# A helical minibinder on a bacterial cupin

The starting design was a 65-residue minibinder that laid its first and third helices against a bacterial cupin domain-containing protein, on a surface made mostly of loops.

Target sequence: MEKDLTLPDIILKAEDIEWIPFSLPGWTGTTTAAFPNMNITKAPFIAMAKLAPDAFIQKHYHNIAIESVYVVEGELINNGETLKAGSFLVHGTGVAHGPHTTKTGCTLMFIQYPGVTVEDSVLVE

Starting design: RERESALAIFALILRLRNGEDSRDEIIEAAAELAEYFRDEAREHGDTSRPYVRFLRRLLRRLRRR

A model of the two together, with the target as the first chain:
């Protein structure tokens, strides 16, 4: 049985992206997420999240993954530092980051490689 | 409830990404989860409708072969 579930080229118009209510341990408030490349097994994991002004992501680090975050829209407050749309963060393995908040809401793109598990994220404090 | 639903969806996504399950196994898991959320929406209102819609779209992509 084939284990590689790679699909043909994926082109998603903004209005066709499926956003679902979404949270992980350490997240509170109102968040939704989308997973545009979830079916590509040998590529970095990409997720998008929309954080409402009440959203909070607790300080954490990753055991395996290197995580990049791009601020698509709005602003992200990372450990008290405001990062406008266009800002880019890279968090190395084992490097704690967050907490993440936003005053007005934001849209983020997360890129993780290689480990993608719930247990890879370890909460701090 | 919403966090548990989100974790179930995320676990399915991770199974799909890890490549350890066959296409048929993923299709079966997604279909079972979609049925679960459909029943939840019927009994408890429409809070599970986004998850049903997400899973139906995923199933269409997986089954087109």
């Amino acid at each position: 049985m084939e284990k590689d579930l790679t699909l043909p080229d994926i082109i998603l118009k903004a209005e066709d992206i499926e956003w679902i209510p979404f949270s992980l341990p350490g997240w509170t408030g109102t968040t939704t997420a989308a997973f545009p490349n979830m079916n590509i097994t040998k590529a970095p994991f990409i997720a998008m999240a929309k954080l409402a002004p009440d959203a909070f992501i607790q300080k954490h680090y990753h055991n395996i993954a290197i995580e990049s975050v791009y601020v698509v829209e709005g602003e992200l407050i990372n450990n008290g530092e405001t990062l406008k749309a266009g800002s880019f963060l890279v968090h190395g393995t084992g490097v704690a980051h967050g907490p993440h908040t936003t005053k007005t809401g934001c849209t983020l793109m997360f890129i993780q490689y290689p480990g993608v598990t719930v247990e890879d994220s370890v909460l701090v404090e | 409830r919403e966090r548990e639903s989100a974790l179930a969806i995320f676990a399915l996504i991770l199974r799909l990404r890890n490549g350890e399950d066959s296409r048929d196994e993923i299709i079966e898991a997604a279909a079972e989860l979609a049925e679960y959320f459909r029943d939840e929406a019927r009994e408890h209102g429409d809070t599970s409708r986004p998850y049903v819609r997400f899973l139906r779209r995923l199933l269409r992509r997986l089954r087109r072969r």

All the structures here were computed, and every verdict on binding came from a prediction about the interface rather than a measurement.

On helix 1, the binder's Phe10, Ile13 and Leu14 covered a nonpolar patch that included the target's Phe22, Phe35, Phe45 and Val116, while the binder's Arg17 hydrogen-bonded to loop backbone. On helix 3, Tyr51, Phe54 and Leu58 stretched from the target's Pro21 to its Met38, and two binder arginines, Arg53 and Arg57, formed salt bridges with the target's Glu18. Each variant was made from the current lead, the best design up to that point.

## The nonpolar middle and its surroundings

The first variant combined F10I and F54G, a pairing predicted to be harmful. The binder's Phe10 had touched the target's Phe22, Leu24, Phe35, Phe45 and Val118, while its Phe54 had rested on the target's Glu18, Ile20, Phe35 and Met38. The variant could not be placed confidently on the target. Shrinking one side chain and deleting the other probably left too little nonpolar surface, and glycine also tends to loosen helices.

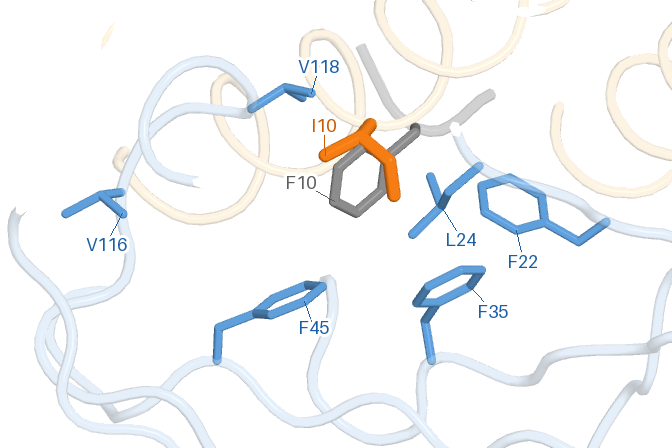
The binder's F10I edit, with the old side chain in gray, the new one in orange, and target residues including Phe22, Phe35 and Phe45 in blue. These views use one predicted model apiece and draw its polar contacts as dashes; the discussion ignores those that don't recur across predictions.

I13V with Y51F was also predicted to be damaging. On the binder, Ile13 had sat against the target's Phe35 and Met38, and Tyr51 had hydrogen-bonded to the backbone of the target's Pro21. The edits removed only a carbon and a hydroxyl, yet no reliable pose emerged, and their effects could not be separated.

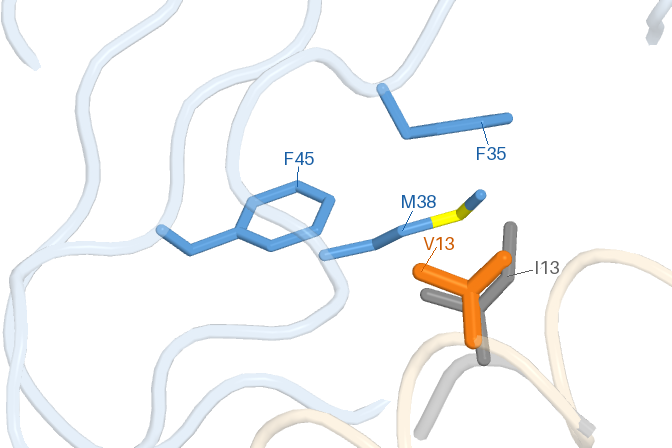
The binder's I13V edit beside the target's Phe35, Met38 and Phe45.

L58Y, made alone, was predicted to be helpful. Leucine had contacted the target's Met38, and tyrosine kept that contact while reaching Asn39 as well. A ring with a polar tip plausibly suited this boundary between greasy and polar surface. Elsewhere, the binder's Asn18 gained a hydrogen bond to the backbone of the target's Val116, and the binder's Leu16 traded the target's Met38 for Thr41. This variant became the current lead.

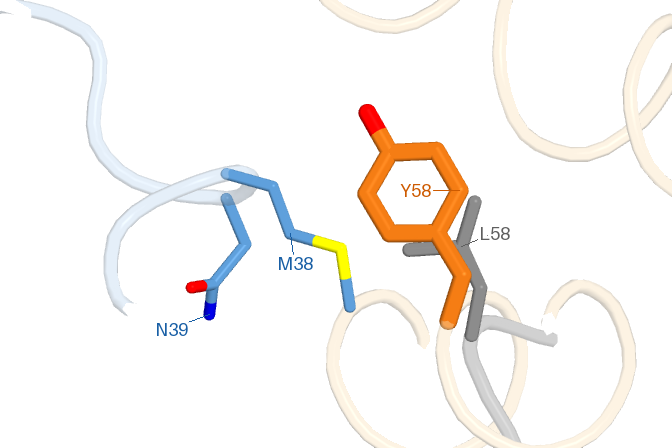
The binder's L58Y edit with the target's Met38 and Asn39.

Next came T47P, which was predicted to be harmless. Neither threonine nor proline made lasting contact with the target from this binder loop, and loops often accommodate proline. The edit was not kept.

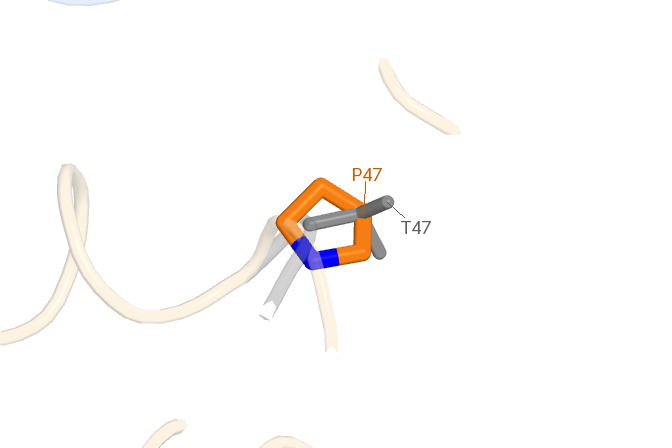
The binder's T47P edit, with no target residue close enough to be drawn.

Pairing I13A with R65L was predicted to be harmful. Alanine removed most of the side chain that had met the target's Phe35 and Met38, while leucine replaced a terminal arginine that had lain against the target's Pro8. The resulting pose was uncertain. A gap in the middle of the interface seemed the likelier cause, though neither edit was tested alone.

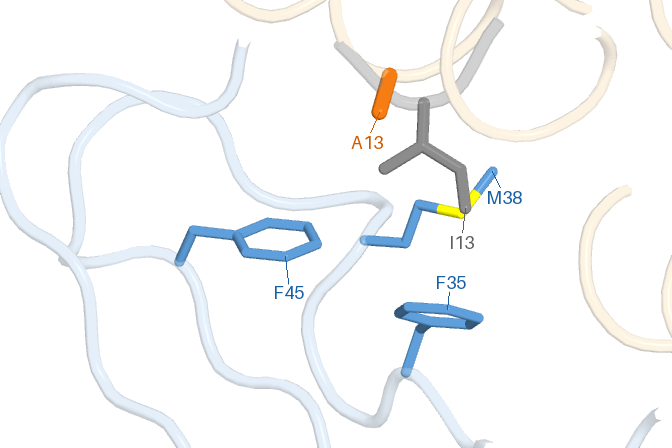
The binder's I13A edit near the target's Phe35, Met38 and Phe45.

## The polar rim and nearby positions

I13E together with R53N was predicted to be severely damaging. Glutamate put a charge where isoleucine had faced the target's Phe35 and Met38, and asparagine could not maintain the salt bridge to the target's Glu18. No dependable pose was found, but burying a charge and breaking a charge pair could both have been costly.

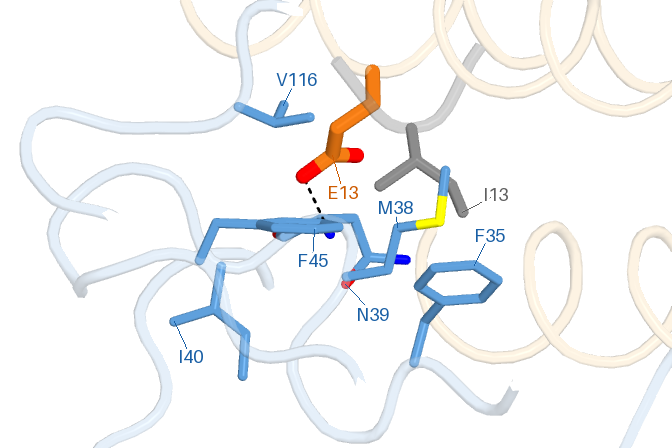
The binder's I13E edit among target residues including Phe35, Met38 and Phe45.

A variant carrying L14M, R17P and R53H was predicted to be harmful. The binder's Leu14 had covered the target's Phe45, Val116 and Thr117, and the binder's Arg17 had bonded to the target backbone at Asn37, Ile40, Ala43 and Pro44. Proline could not supply those bonds and may have distorted helix 1, while histidine, usually uncharged, was probably a poorer partner for the target's Glu18. The new contacts remained unresolved.

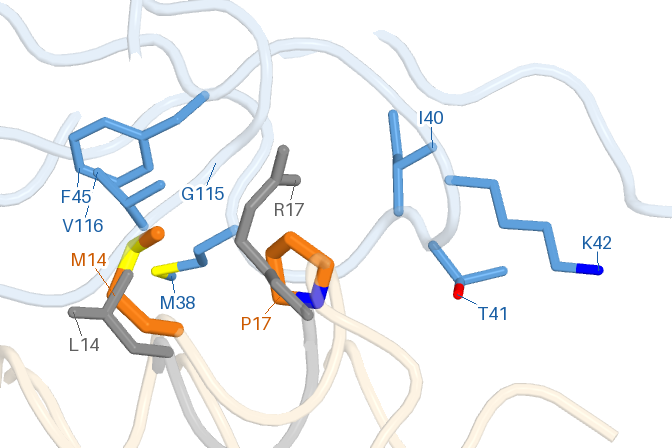
The binder's R17P and L14M edits with target residues including Ile40, Phe45 and Val116.

The combination of A11S and R57Q was predicted to be advantageous. Binder position 11 had no stable target contact before or after. In the current lead, Arg57 had formed a salt bridge with the target's Asp16. Glutamine gave that up but kept the hydrogen bond to the Asp16 backbone and the contact with the target's Glu18. The charge therefore looked dispensable, although the contacts did not explain the gain. Both edits were carried forward.

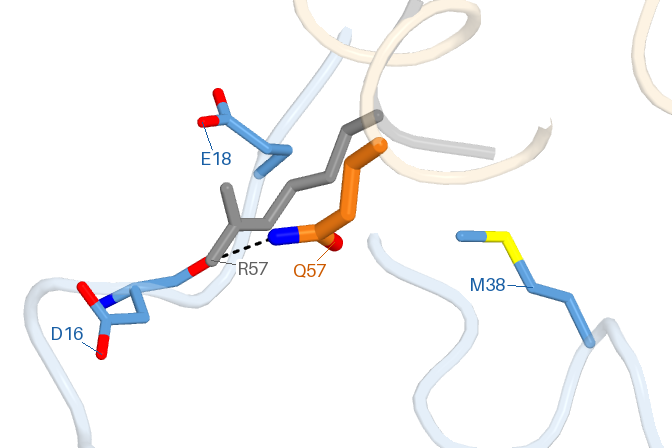
The binder's R57Q edit beside the target's Asp16, Glu18 and Met38.

Y51L plus Q57F was predicted to be very harmful. The old side chains had hydrogen-bonded to the target backbone, tyrosine at Pro21 and glutamine at Asp16, and neither replacement had a polar group to do so. The binder found no convincing position. Phenylalanine may also have been a poor match for the target's acidic Asp16 and Glu18.

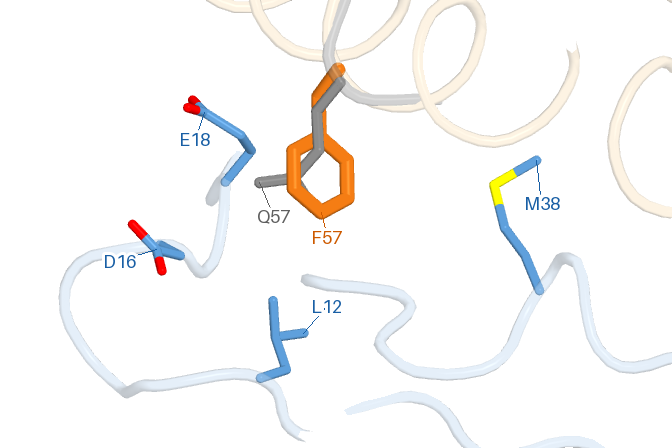
The binder's Q57F edit with the target's Leu12, Asp16, Glu18 and Met38.

## Helix 1 and the target loop around Pro21

Making A6L, I13F and N18I at once was predicted to be highly damaging. The binder's Ala6 had fitted against the target's Phe22, and its Ile13 against the target's Phe35 and Met38, so larger residues may have crowded the interface. Isoleucine also lacked the amide with which the binder's Asn18 could bond to the target's Val116 backbone. Without a trustworthy pose, these remained inferences.

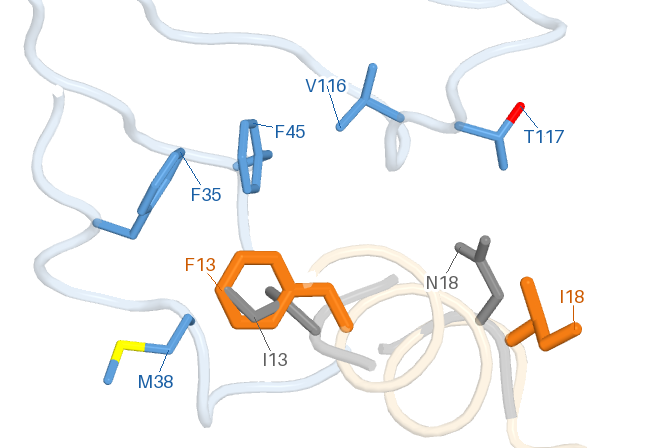
The binder's I13F and N18I edits near target residues including Phe35, Met38 and Val116.

A6L returned alongside Y51R, and this too was predicted to be strongly harmful. Leucine again added bulk by the target's Phe22, while a flexible, charged arginine replaced the ring lying on the target's Ile20 and Pro21. The binder's placement was unclear. Sharing A6L with the previous variant cast suspicion on that edit without isolating it.

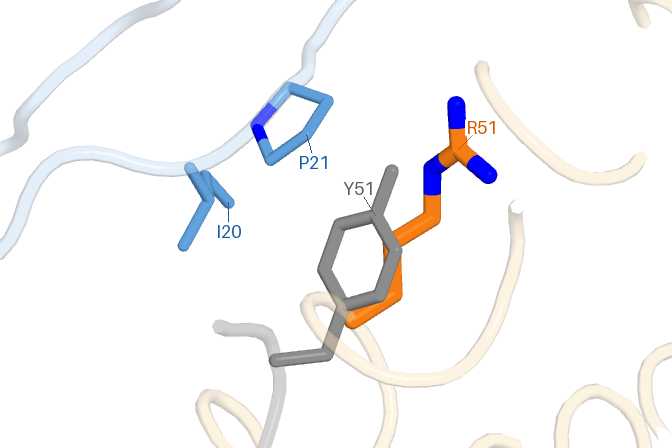
The binder's Y51R edit beside the target's Ile20 and Pro21.

At the start of helix 1, E2V and R3M were jointly predicted to be helpful. Glutamate had touched only the target's Pro21, whereas valine also reached Phe22. Methionine lost arginine's hydrogen bonds to the target's Ser23 and Trp27, but stayed against Ser23 and Leu24 and added Pro25. Uncharged side chains may have fitted this largely nonpolar loop better overall. Both edits joined the current lead.

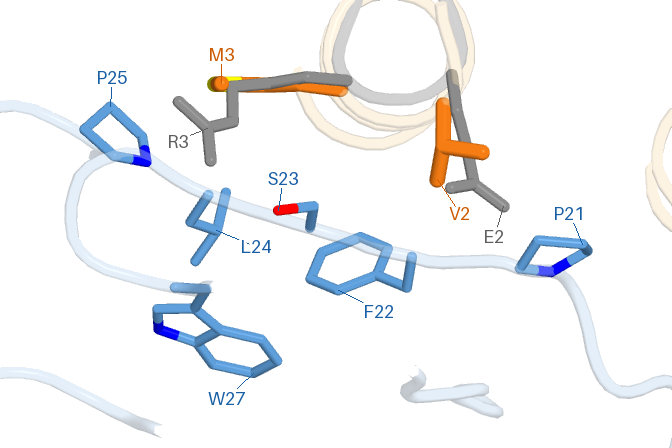
The binder's R3M and E2V edits along the target's Pro21 to Pro25, with Trp27.

## Along helix 3

On its own, R61M was predicted to be tolerated, with no clear gain. Arginine had contacted the target's Leu12 and Asn39 and bonded to the Pro36 backbone. Methionine instead lay on the target's Met38 and Asn39, bonding to the latter through its own backbone. The binder's Gln57 and Tyr58 gained hydrogen bonds while its Asn18 lost one. The exchanges apparently balanced, and the current lead stayed.

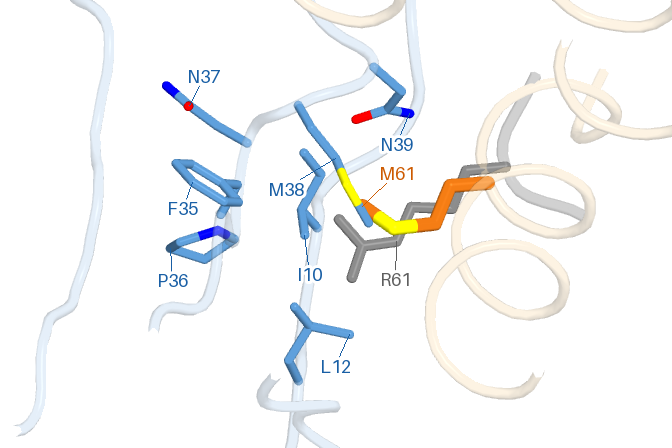
The binder's R61M edit with target residues including Leu12, Pro36, Met38 and Asn39.

R64K was predicted to be neutral and was not retained. Lysine kept the charge but lost arginine's contact with the target's Pro8, suggesting that this peripheral contact contributed little.

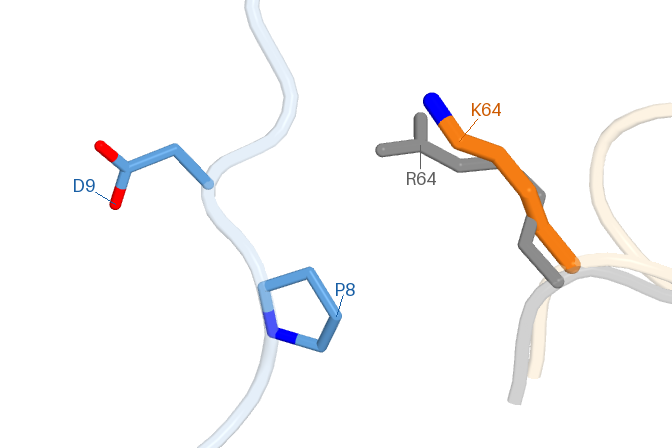
The binder's R64K edit near the target's Pro8 and Asp9.

Together, I9L, R53F and R61W were predicted to be severely harmful. They reshaped the helix 1 side chain resting on the target's Ile20, removed the salt bridge to its Glu18, and put a bulky ring where arginine had bonded to its Pro36. The modelled complex was too uncertain to show which mattered most.

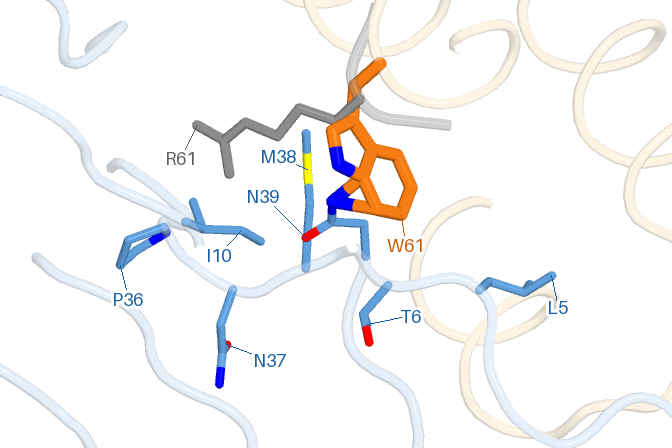
The binder's R61W edit among target residues including Ile10, Pro36 and Asn39.

Y51N combined with R61M was predicted to be harmless. Methionine made the same contacts as before. Asparagine only grazed the target's Ile20 and Pro21 and lost tyrosine's bond to the Pro21 backbone. Thus neither the ring nor that bond appeared essential here, a reason not to blame earlier losses on binder position 51 alone. Neither edit was adopted.

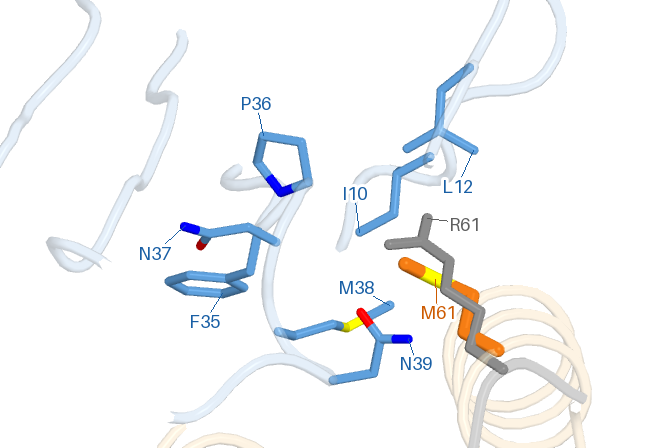
The binder's R61M edit beside target residues including Pro36, Met38 and Asn39.

## Early helix 1 and the binder's tail

The pair M3E and R64A was predicted to be tolerated, leaving the current lead in place. Glutamate kept contact with the target's Ser23 but not Leu24 or Pro25, and alanine no longer reached the target's Pro8. Methionine's extra packing therefore seemed unnecessary, hinting that valine at binder position 2, or simply removing the binder's Arg3, lay behind the earlier gain.

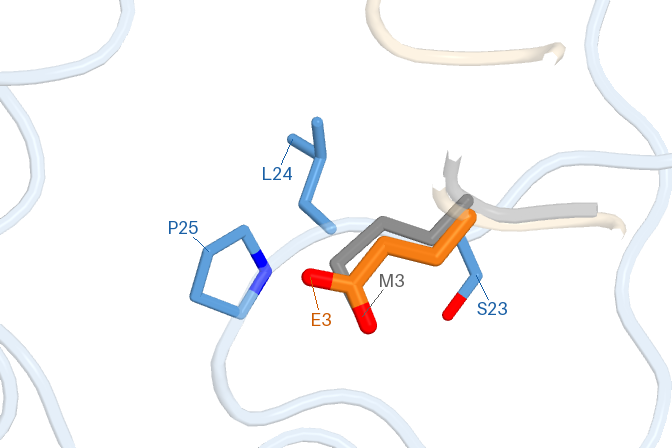
The binder's M3E edit with the target's Ser23, Leu24 and Pro25.

A variant with A6S, F10L and R65N was predicted to be advantageous and became the current lead. Serine kept alanine's contact with the target's Phe22 and added a hydrogen bond to the Ser23 backbone. Leucine retained the target's Leu24, Phe45 and Val118 while releasing Phe22 and Phe35, and the binder's last residue only brushed the target before and after. Elsewhere, the binder's Leu14 gained contact with the target's Phe45 and the binder's Tyr58 bonded to the target's Met38 backbone, though the binder's Arg17 lost its bond to the target's Ile40. Helix 1 may have settled more comfortably, but no single edit could be credited.

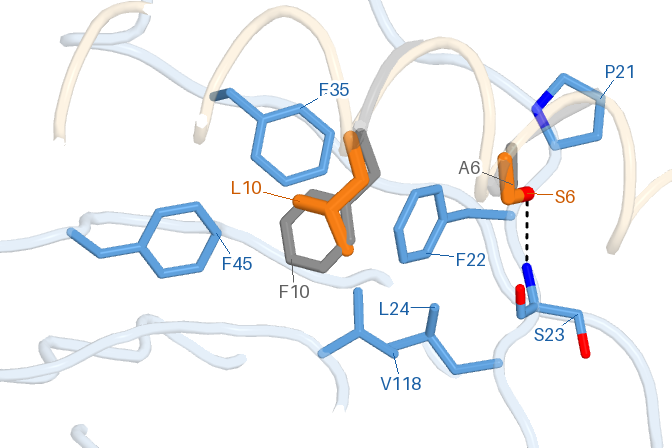
The binder's F10L and A6S edits with target residues including Phe22, Ser23, Leu24 and Phe45.

## The whole interface

That variant was the best overall, carrying E2V, R3M, A6S, F10L, A11S, R57Q, L58Y and R65N. It was predicted to be far better than the start, with a confidently modelled interface.

Final design: RVMESSLAILSLILRLRNGEDSRDEIIEAAAELAEYFRDEAREHGDTSRPYVRFLRQYLRRLRRN

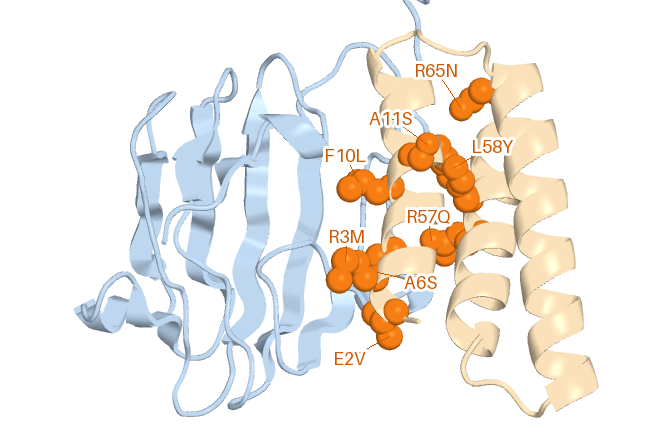
The final complex, with the target in pale blue, the binder in pale orange, and side chains that differ from the start as orange spheres.

Against this target, the predictions favored a nonpolar core of binder residues Ile9, Leu10, Ile13, Leu14 and Phe54, covering the target's Ile20, Phe35, Met38 and Phe45. Around it they favored side chains able to hydrogen-bond to exposed target backbone, namely the binder's Ser6, Arg17, Asn18, Gln57 and Tyr58. Valine at binder position 2 and a salt bridge from the binder's Arg53 to the target's Glu18 completed the preferred arrangement, while binder positions 3, 47 and 64 allowed some latitude.

The predictions disfavored every variant that changed the binder's Ile13 or Arg53, as well as those with leucine at position 6, proline at 17, glycine at 54, or a large aromatic at 57 or 61. Those edits always came with others, so each warning was provisional. Overall, the models preferred a snug nonpolar center, with no buried charge or added bulk, edged by polar groups that could reach the target's loops.